Reading the interface of a minibinder against an Lrp/AsnC family regulator

How can a helical binder cover a surface where greasy side chains lie among charged groups and polar backbone atoms? That is the problem posed by this site on an Lrp/AsnC family transcriptional regulator from Pseudomonadota, where strands, helices and loops meet.

Target sequence: MPTMSLDRIDRKILSALQDDNKITNLELAERIGISPPACLRRVKALRNQKIIEGDISLINPTALGKQITVVIEIVVARAGTNVVDKVKRKMLTTPEVSQCYLVTGDTDFIVIAQLKDMEAYEAFLERTFYNDPIIETMTSLVVVNRVKFNPKLDIPIDD

Starting binder, 71 residues: PSEEELQALKARLAALEERLNQLMRELYALPDGPETEAARMAVANAMIQTMNAIFGTLRRIGRVRAELARQ

A model of the two together, with the target as the first chain:
């Protein structure tokens, strides 16, 4: 069967896994109302198709010591070749950067980074921006309080 | 531009780095909550200004180095 659309069972599986990824296949099958072998096949298919992109544990950043989260607004130089692609590649390989978005409006990129200390901030700038004319402006916003962080998607069960 | 200007920019960068470290310590020392919100925002704003100044100083260092290389 093509995997172009998610059926109701797939959507229930995804919703349950977002709420508790440690759920056993047996318990998941019971909640969804299908046999354990059918549940296992569906979960494997969702993973193989990269509909489930992966699994992570969410770590409390304060447990790692003195981390500060920054939101960085980047405006790229308008003169130059492949400037957007160059920034994308740099962000993809920069370990301090956890998120990077190409956006509409007056800012070109929104970058979320975790900085351990001033040395980490300088290393980030040096690897990413130092002596590179592709960055016109960089404005940093310090996260004072993480009011909400919810990576879960709203998954409509009924269509 | 001169080698003395380059060294002055490097000294400014070092001072900004020390300032940022101090501000990070101040932010970590303030507990989360409404009674410290104004203080935390003030420290965060000073950090933003310091981080932007560091970026500006690094850009000036790069420009001065390039101009000196042309001389």
């Amino acid at each position: 069967m093509p995997t172009m659309s998610l059926d109701r069972i797939d959507r229930k599986i995804l919703s349950a896994l977002q709420d508790d990824n440690k759920i056993t296949n047996l318990e998941l099958a019971e909640r969804i109302g299908i046999s354990p072998p059918a549940c296992l096949r569906r979960v494997k298919a969702l993973r193989n198709q990269k509909i489930i992109e992966g699994d992570i544990s969410l770590i409390n950043p304060t447990a790692l010591g003195k981390q500060i989260t920054v939101v960085i607004e980047i405006v790229v130089a308008r003169a130059g070749t492949n400037v957007v692609d160059k920034v994308k590649r740099k962000m993809l390989t920069t370990p301090e950067v956890s998120q990077c978005y190409l956006v509409t409006g007056d800012t070109d990129f929104i970058v979320i980074a975790q900085l351990k200390d001033m040395e980490a901030y300088e290393a980030f700038l040096e690897r990413t921006f130092y002596n590179d004319p592709i960055i016109e402006t960089m404005t940093s916003l310090v996260v004072v309080n993480r009011v909400k962080f919810n990576p879960k998607l709203d998954i409509p069960i009924d269509d | 531009p001169s080698e003395e200007e380059l060294q002055a920019l490097k000294a400014r960068l070092a001072a900004l780095e020390e300032r940022l470290n101090q501000l990070m310590r101040e932010l970590y020392a303030l507990p989360d909550g409404p009674e410290t919100e104004a203080a935390r925002m003030a420290v965060a704003n000073a950090m933003i200004q310091t981080m932007n100044a560091i970026f500006g100083t690094l850009r000036r260092i790069g420009r001065v180095r390039a101009e000196l290389a042309r001389q």

Every structure and outcome here is computed, and none has been measured in a laboratory. Each trial makes one mutation in the binder and compares the variant with the baseline, the best design so far.

Problem 1. With M41→L, would the binder be predicted to hold the target more firmly?

Solution. No, less firmly, so methionine stays. M41, on the binder's second helix, rests against target V144. The leucine variant cannot be placed reliably, leaving no new contacts to explain the loss. A shorter, branched side chain may fit less easily than flexible methionine.

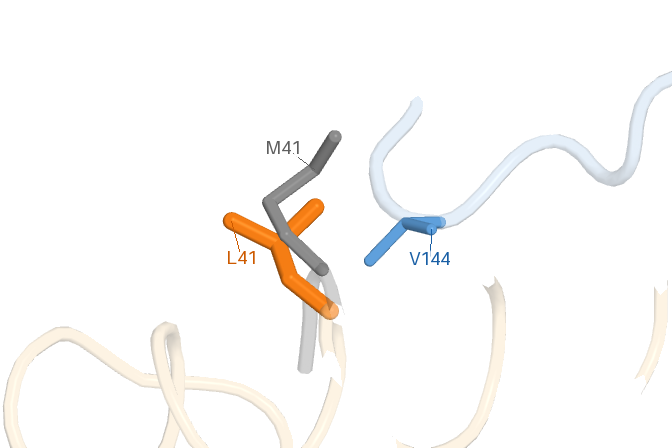
M41→L beside target V144, with the old side chain in gray, the new one in orange and the target in blue. In every panel, a dashed line is a polar contact in that particular model; a bond that most other predictions lack is treated as absent in the text.

Problem 2. Is F55→D good or bad for predicted binding?

Solution. Bad, and the baseline stands. F55, also on the second helix, lies against target F129 and M138. Aspartate yields no dependable bound structure, plausibly because a small charged group is a poor partner for these nonpolar side chains.

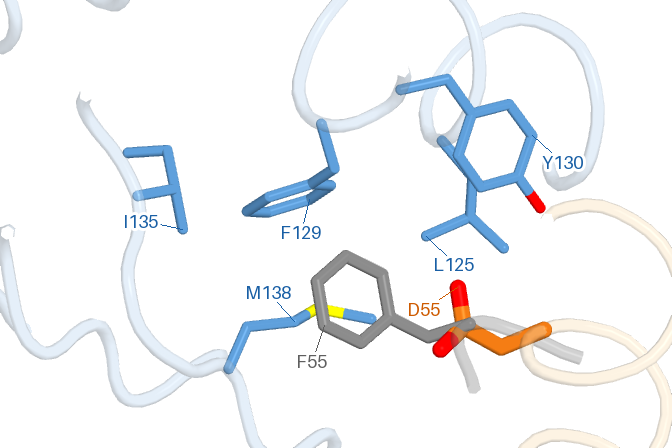
F55→D with target L125, F129, Y130, I135 and M138.

Problem 3. Does M24→F weaken the modelled interaction?

Solution. No, it is predicted to tighten greatly, and this variant becomes the baseline. On the first helix, M24 touches target I68 and D117. Phenylalanine keeps both and adds target K116 and M118. Binder Y28 also gains hydrogen bonds with target K66 and K116, while binder M51 reaches target V142. The broad, rigid ring probably fills this space better and helps settle its neighbours.

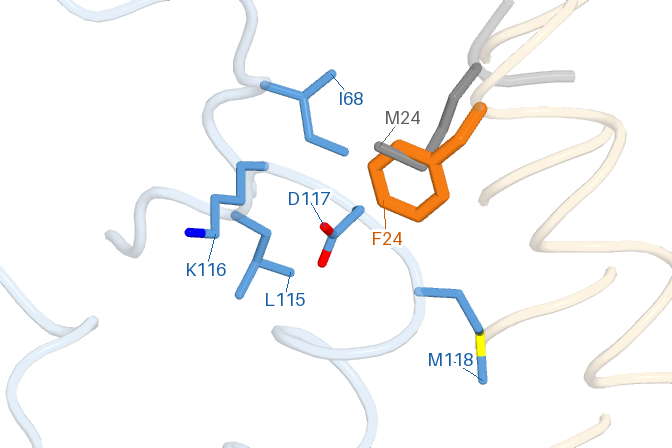
M24→F with target I68, L115, K116, D117 and M118.

Problem 4. What is the expected effect of Y28→R on binding, relative to the baseline?

Solution. Binding is likely much impaired, so tyrosine stays. Y28, on the first helix, lies against target loop residues K66, Q67 and K116 and hydrogen bonds with both lysine residues. Arginine bonds to their backbones but trades that packing for contact with target I68. Hydrogen bonds apparently cannot replace the ring, and a positive charge near two lysines may add to the cost.

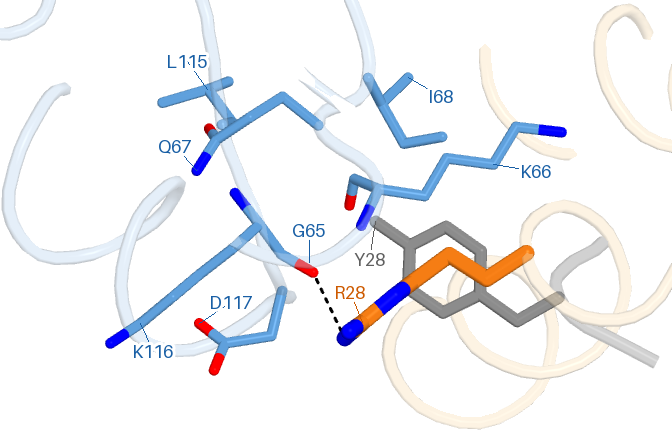
Y28→R with target K66, Q67, I68 and K116.

Problem 5. With F24 now in the binder, would F55→D give a firmer predicted hold?

Solution. No, the predicted hold is far weaker, and the mutation is dropped. In this baseline the ring meets target F129, T137 and M138, while aspartate again leaves the binder's placement uncertain. The gain on the first helix does not seem to make this ring dispensable.

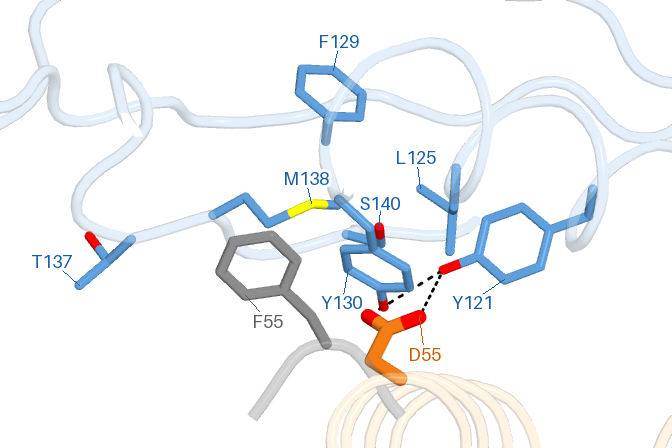
F55→D with target Y121, F129, T137 and M138.

Problem 6. Good or bad for computed binding: F55→Q?

Solution. Bad, so F55 remains. Glutamine keeps contact with target M138 and hydrogen bonds to target Y121, but loses target F129 and T137. Elsewhere, the backbone of binder Y28 loses its bond to target K66. The new polar bond appears not to repay the lost packing.

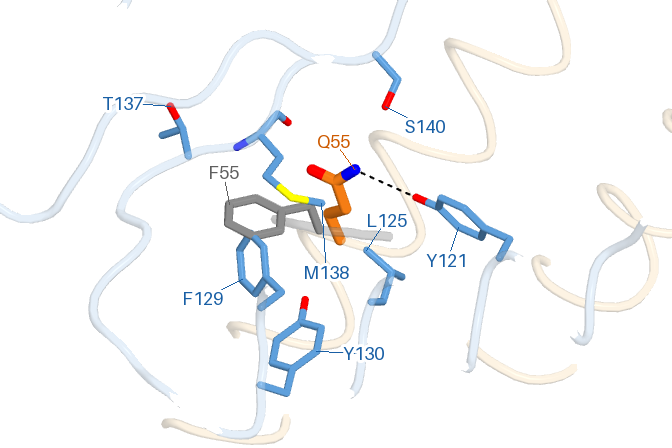
F55→Q with target Y121, F129, T137 and M138.

Problem 7. Does F55→M weaken the predicted interaction?

Solution. Yes, greatly, and the baseline is unchanged. Methionine replaces the ring that covers target F129, T137 and M138, and no trustworthy complex results. Greasiness alone seems insufficient here, which suggests that the ring's shape matters. The contacts do not explain why methionine fares worse than glutamine.

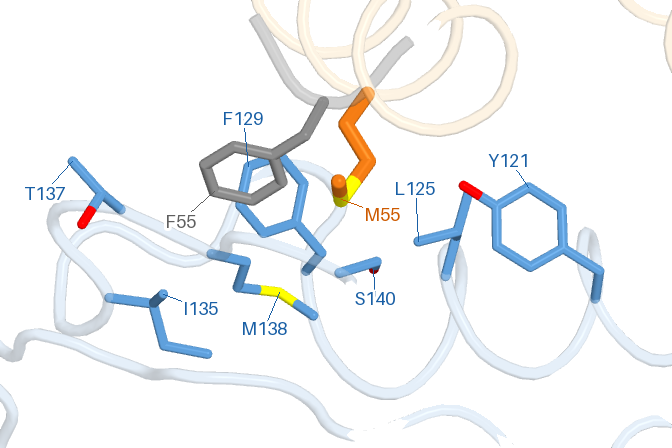
F55→M with target F129, I135, T137 and M138.

Problem 8. How is the E37→L variant expected to bind compared with the baseline?

Solution. Likely about as well, and it is not carried forward. E37, on the second helix, only grazes target V144 and N145, and leucine just brushes V144. Binder R40 and M51 lose contact with target V144 and V142, respectively, without evident cost. This position probably lies too near the rim for leucine to bury much surface.

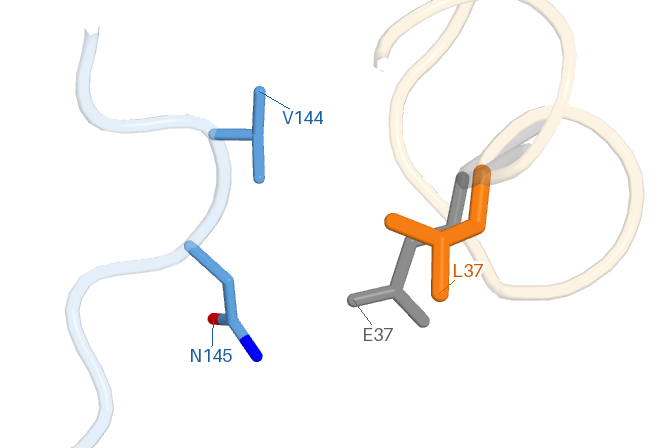
E37→L with target V144 and N145.

Problem 9. Would N52→Y make the modelled binder grip more firmly?

Solution. No, the predicted grip is far looser, so asparagine stays. From the second helix, N52 hydrogen bonds to the backbone of target strand residue S140. The tyrosine variant has no reliable bound arrangement to inspect, but its bulky ring may both remove that bond and crowd the strand.

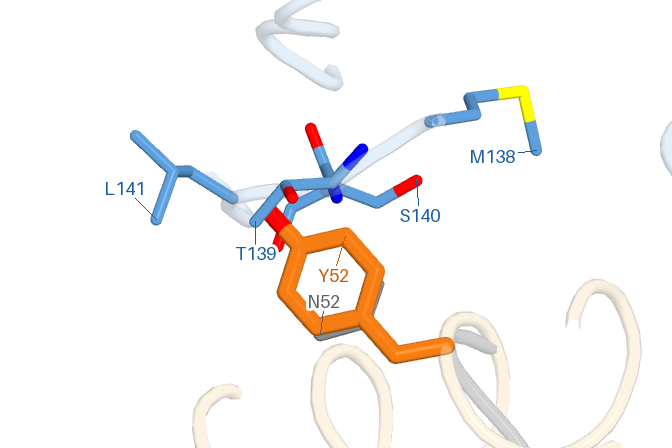
N52→Y, laid onto the baseline's pose, with target M138, T139, S140 and L141.

Problem 10. Is N21→V good or bad for expected binding?

Solution. Neither, and the baseline keeps N21. Both side chains touch target M118 from the first helix, so either polar or nonpolar character seems acceptable at this size. Binder M41 loses its contact with target V144, with little overall effect.

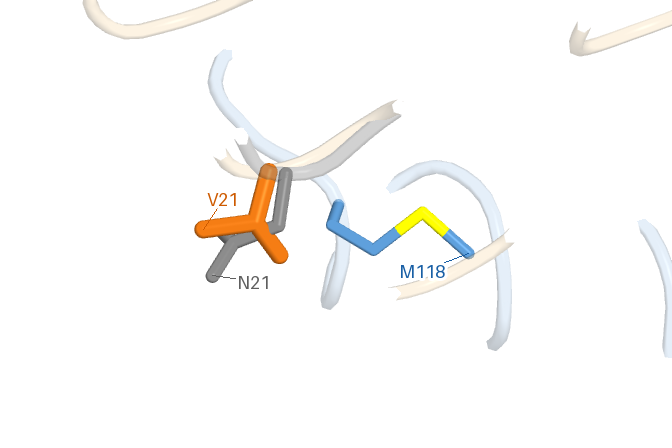
N21→V beside target M118.

Problem 11. Does I48→K weaken the computed interaction?

Solution. Yes, and it is set aside. I48, on the second helix, spans target strand residues S140, L141 and V142. Lysine touches only L141, and the backbone of binder Y28 loses its bond to target K66. A long, charged side chain probably suits this close approach poorly when it finds no bonding partner.

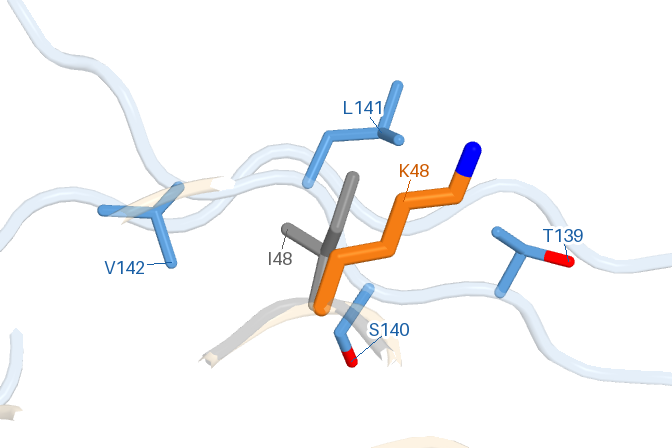
I48→K with target T139, S140, L141 and V142.

Problem 12. What binding outcome is expected for I48→T?

Solution. Binding is likely improved, and T48 joins F24 in the new baseline. Threonine exchanges isoleucine's packing along the strand for a hydrogen bond to the backbone of target V142. Binder M51 gains contact with target V70, though binder R40 stops packing against target V144. Threonine branches like isoleucine but is smaller and carries a hydroxyl, which may let it satisfy the backbone where lysine does not.

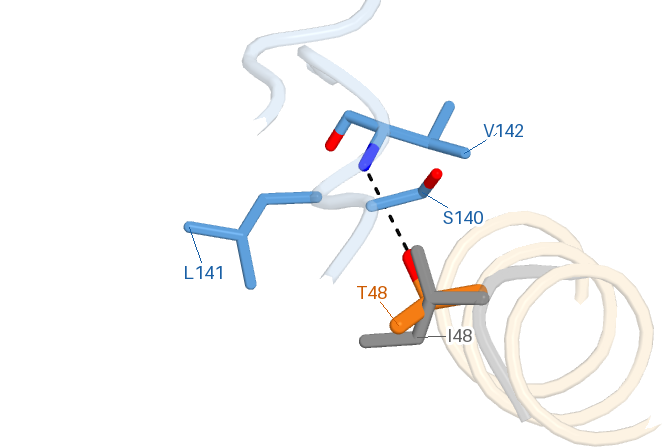
I48→T with target S140, L141 and V142.

Problem 13. Would a binder carrying L58→E be expected to hold on more firmly?

Solution. No, less firmly, so leucine stays. L58, on the second helix, sits against target F129, whereas glutamate only skims target L125. Binder Y28 also loses its packing against target K116. This nonpolar patch probably offers a carboxylate little in return for the water it must shed.

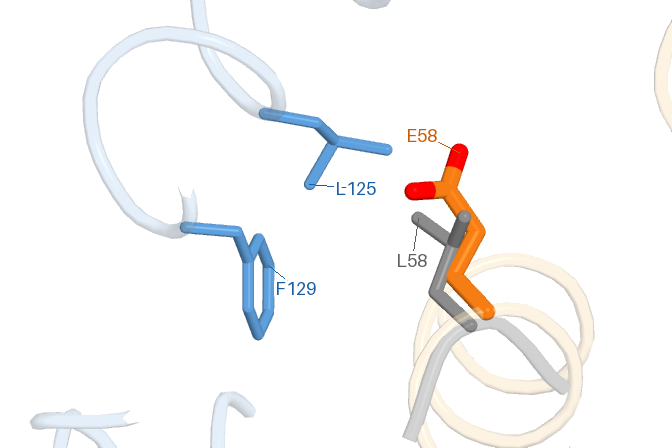
L58→E with target L125 and F129.

Problem 14. Good or bad for predicted binding: F55→Y?

Solution. Neither, and F55 is retained. Phenylalanine now touches target F129 and the stretch from I135 to M138. Tyrosine keeps only M138, and binder R59 loses some packing and its salt bridge with target E136. The contacts do not explain why these losses cost so little, but the result fits a preference for an aromatic ring, which aspartate, glutamine and methionine all lack.

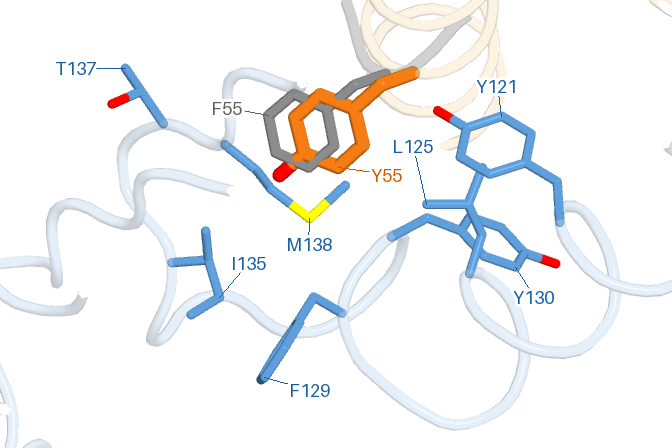
F55→Y with target F129, I135, T137 and M138.

Problem 15. Does Q22→E weaken the modelled interaction?

Solution. No, it is essentially unaffected, and the baseline stands. At this position on the first helix, neither glutamine nor glutamate makes lasting contact with the target, so the added charge presumably faces solvent.

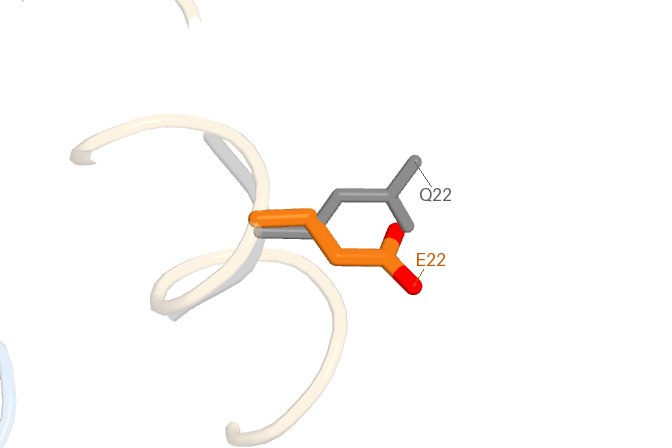
Q22→E, with no target residue near enough to be drawn.

Problem 16. With T48 in the binder, what is E37→L expected to do to binding?

Solution. Binding is likely comparable, so glutamate stays. E37 now hydrogen bonds to target N145, and leucine gives up that bond for a glancing touch on target V144. A bond at the rim may be worth little because water competes for the same groups.

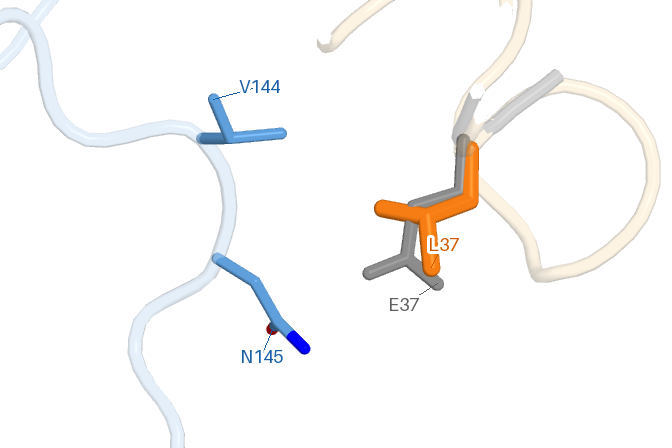
E37→L beside target V144 and N145.

Problem 17. Would M51→W give a firmer predicted hold on the target?

Solution. No, a far weaker one, and methionine is kept. M51, on the second helix, nestles among target V70, Y121, S140 and V142, and its backbone hydrogen bonds to Y121. Tryptophan keeps V70 and S140, bonds to the latter and reaches target L115 and F124, but loses Y121 and V142. Binder N52 also slips away from target T139. The large ring may win its new contacts by disturbing how the helix sits.

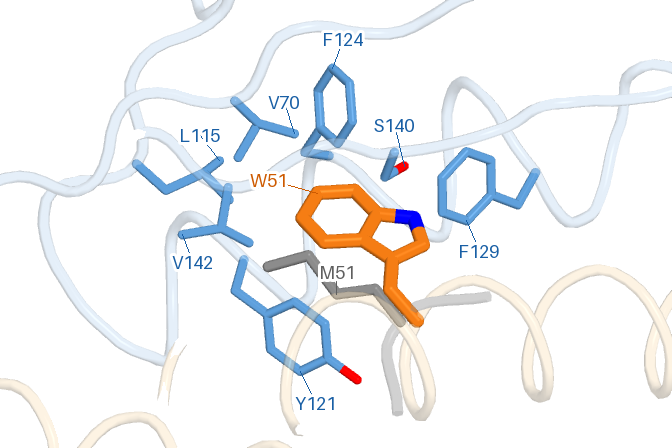
M51→W with target V70, L115, Y121, F124, S140 and V142.

The best design overall carries M24→F and I48→T. It is predicted to bind far better than the starting design, and its interface is modelled with confidence.

Final sequence: PSEEELQALKARLAALEERLNQLFRELYALPDGPETEAARMAVANAMTQTMNAIFGTLRRIGRVRAELARQ

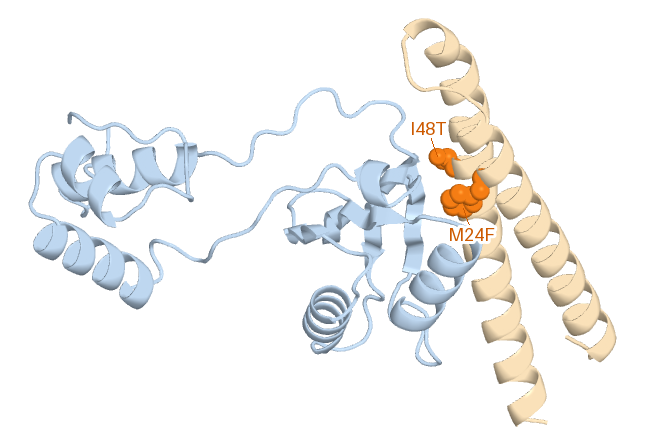
The whole final complex, with the target in pale blue, the binder in pale orange and the changed binder side chains, F24 and T48, as orange spheres.

On the binder's first helix, the predictions favor aromatic rings: F24 against target I68 and K116 to M118, and Y28 against the target loops bearing K66 and K116. Along the target's strand, they favor compact polar side chains that bond to backbone, with binder T48 meeting target V142 and binder N52 meeting target S140. Flexible methionine is preferred to leucine at binder position 41 and to tryptophan at 51. Near target F129, they favor an aromatic ring at binder position 55, either phenylalanine or tyrosine, and nonpolar leucine at 58.

Binder positions 21, 22 and 37 tolerate the mutations tried but gain nothing from them. The predictions argue against putting charged side chains at binder positions 28, 48, 55 and 58, bulky rings at 51 and 52, or a side chain without a ring at 55.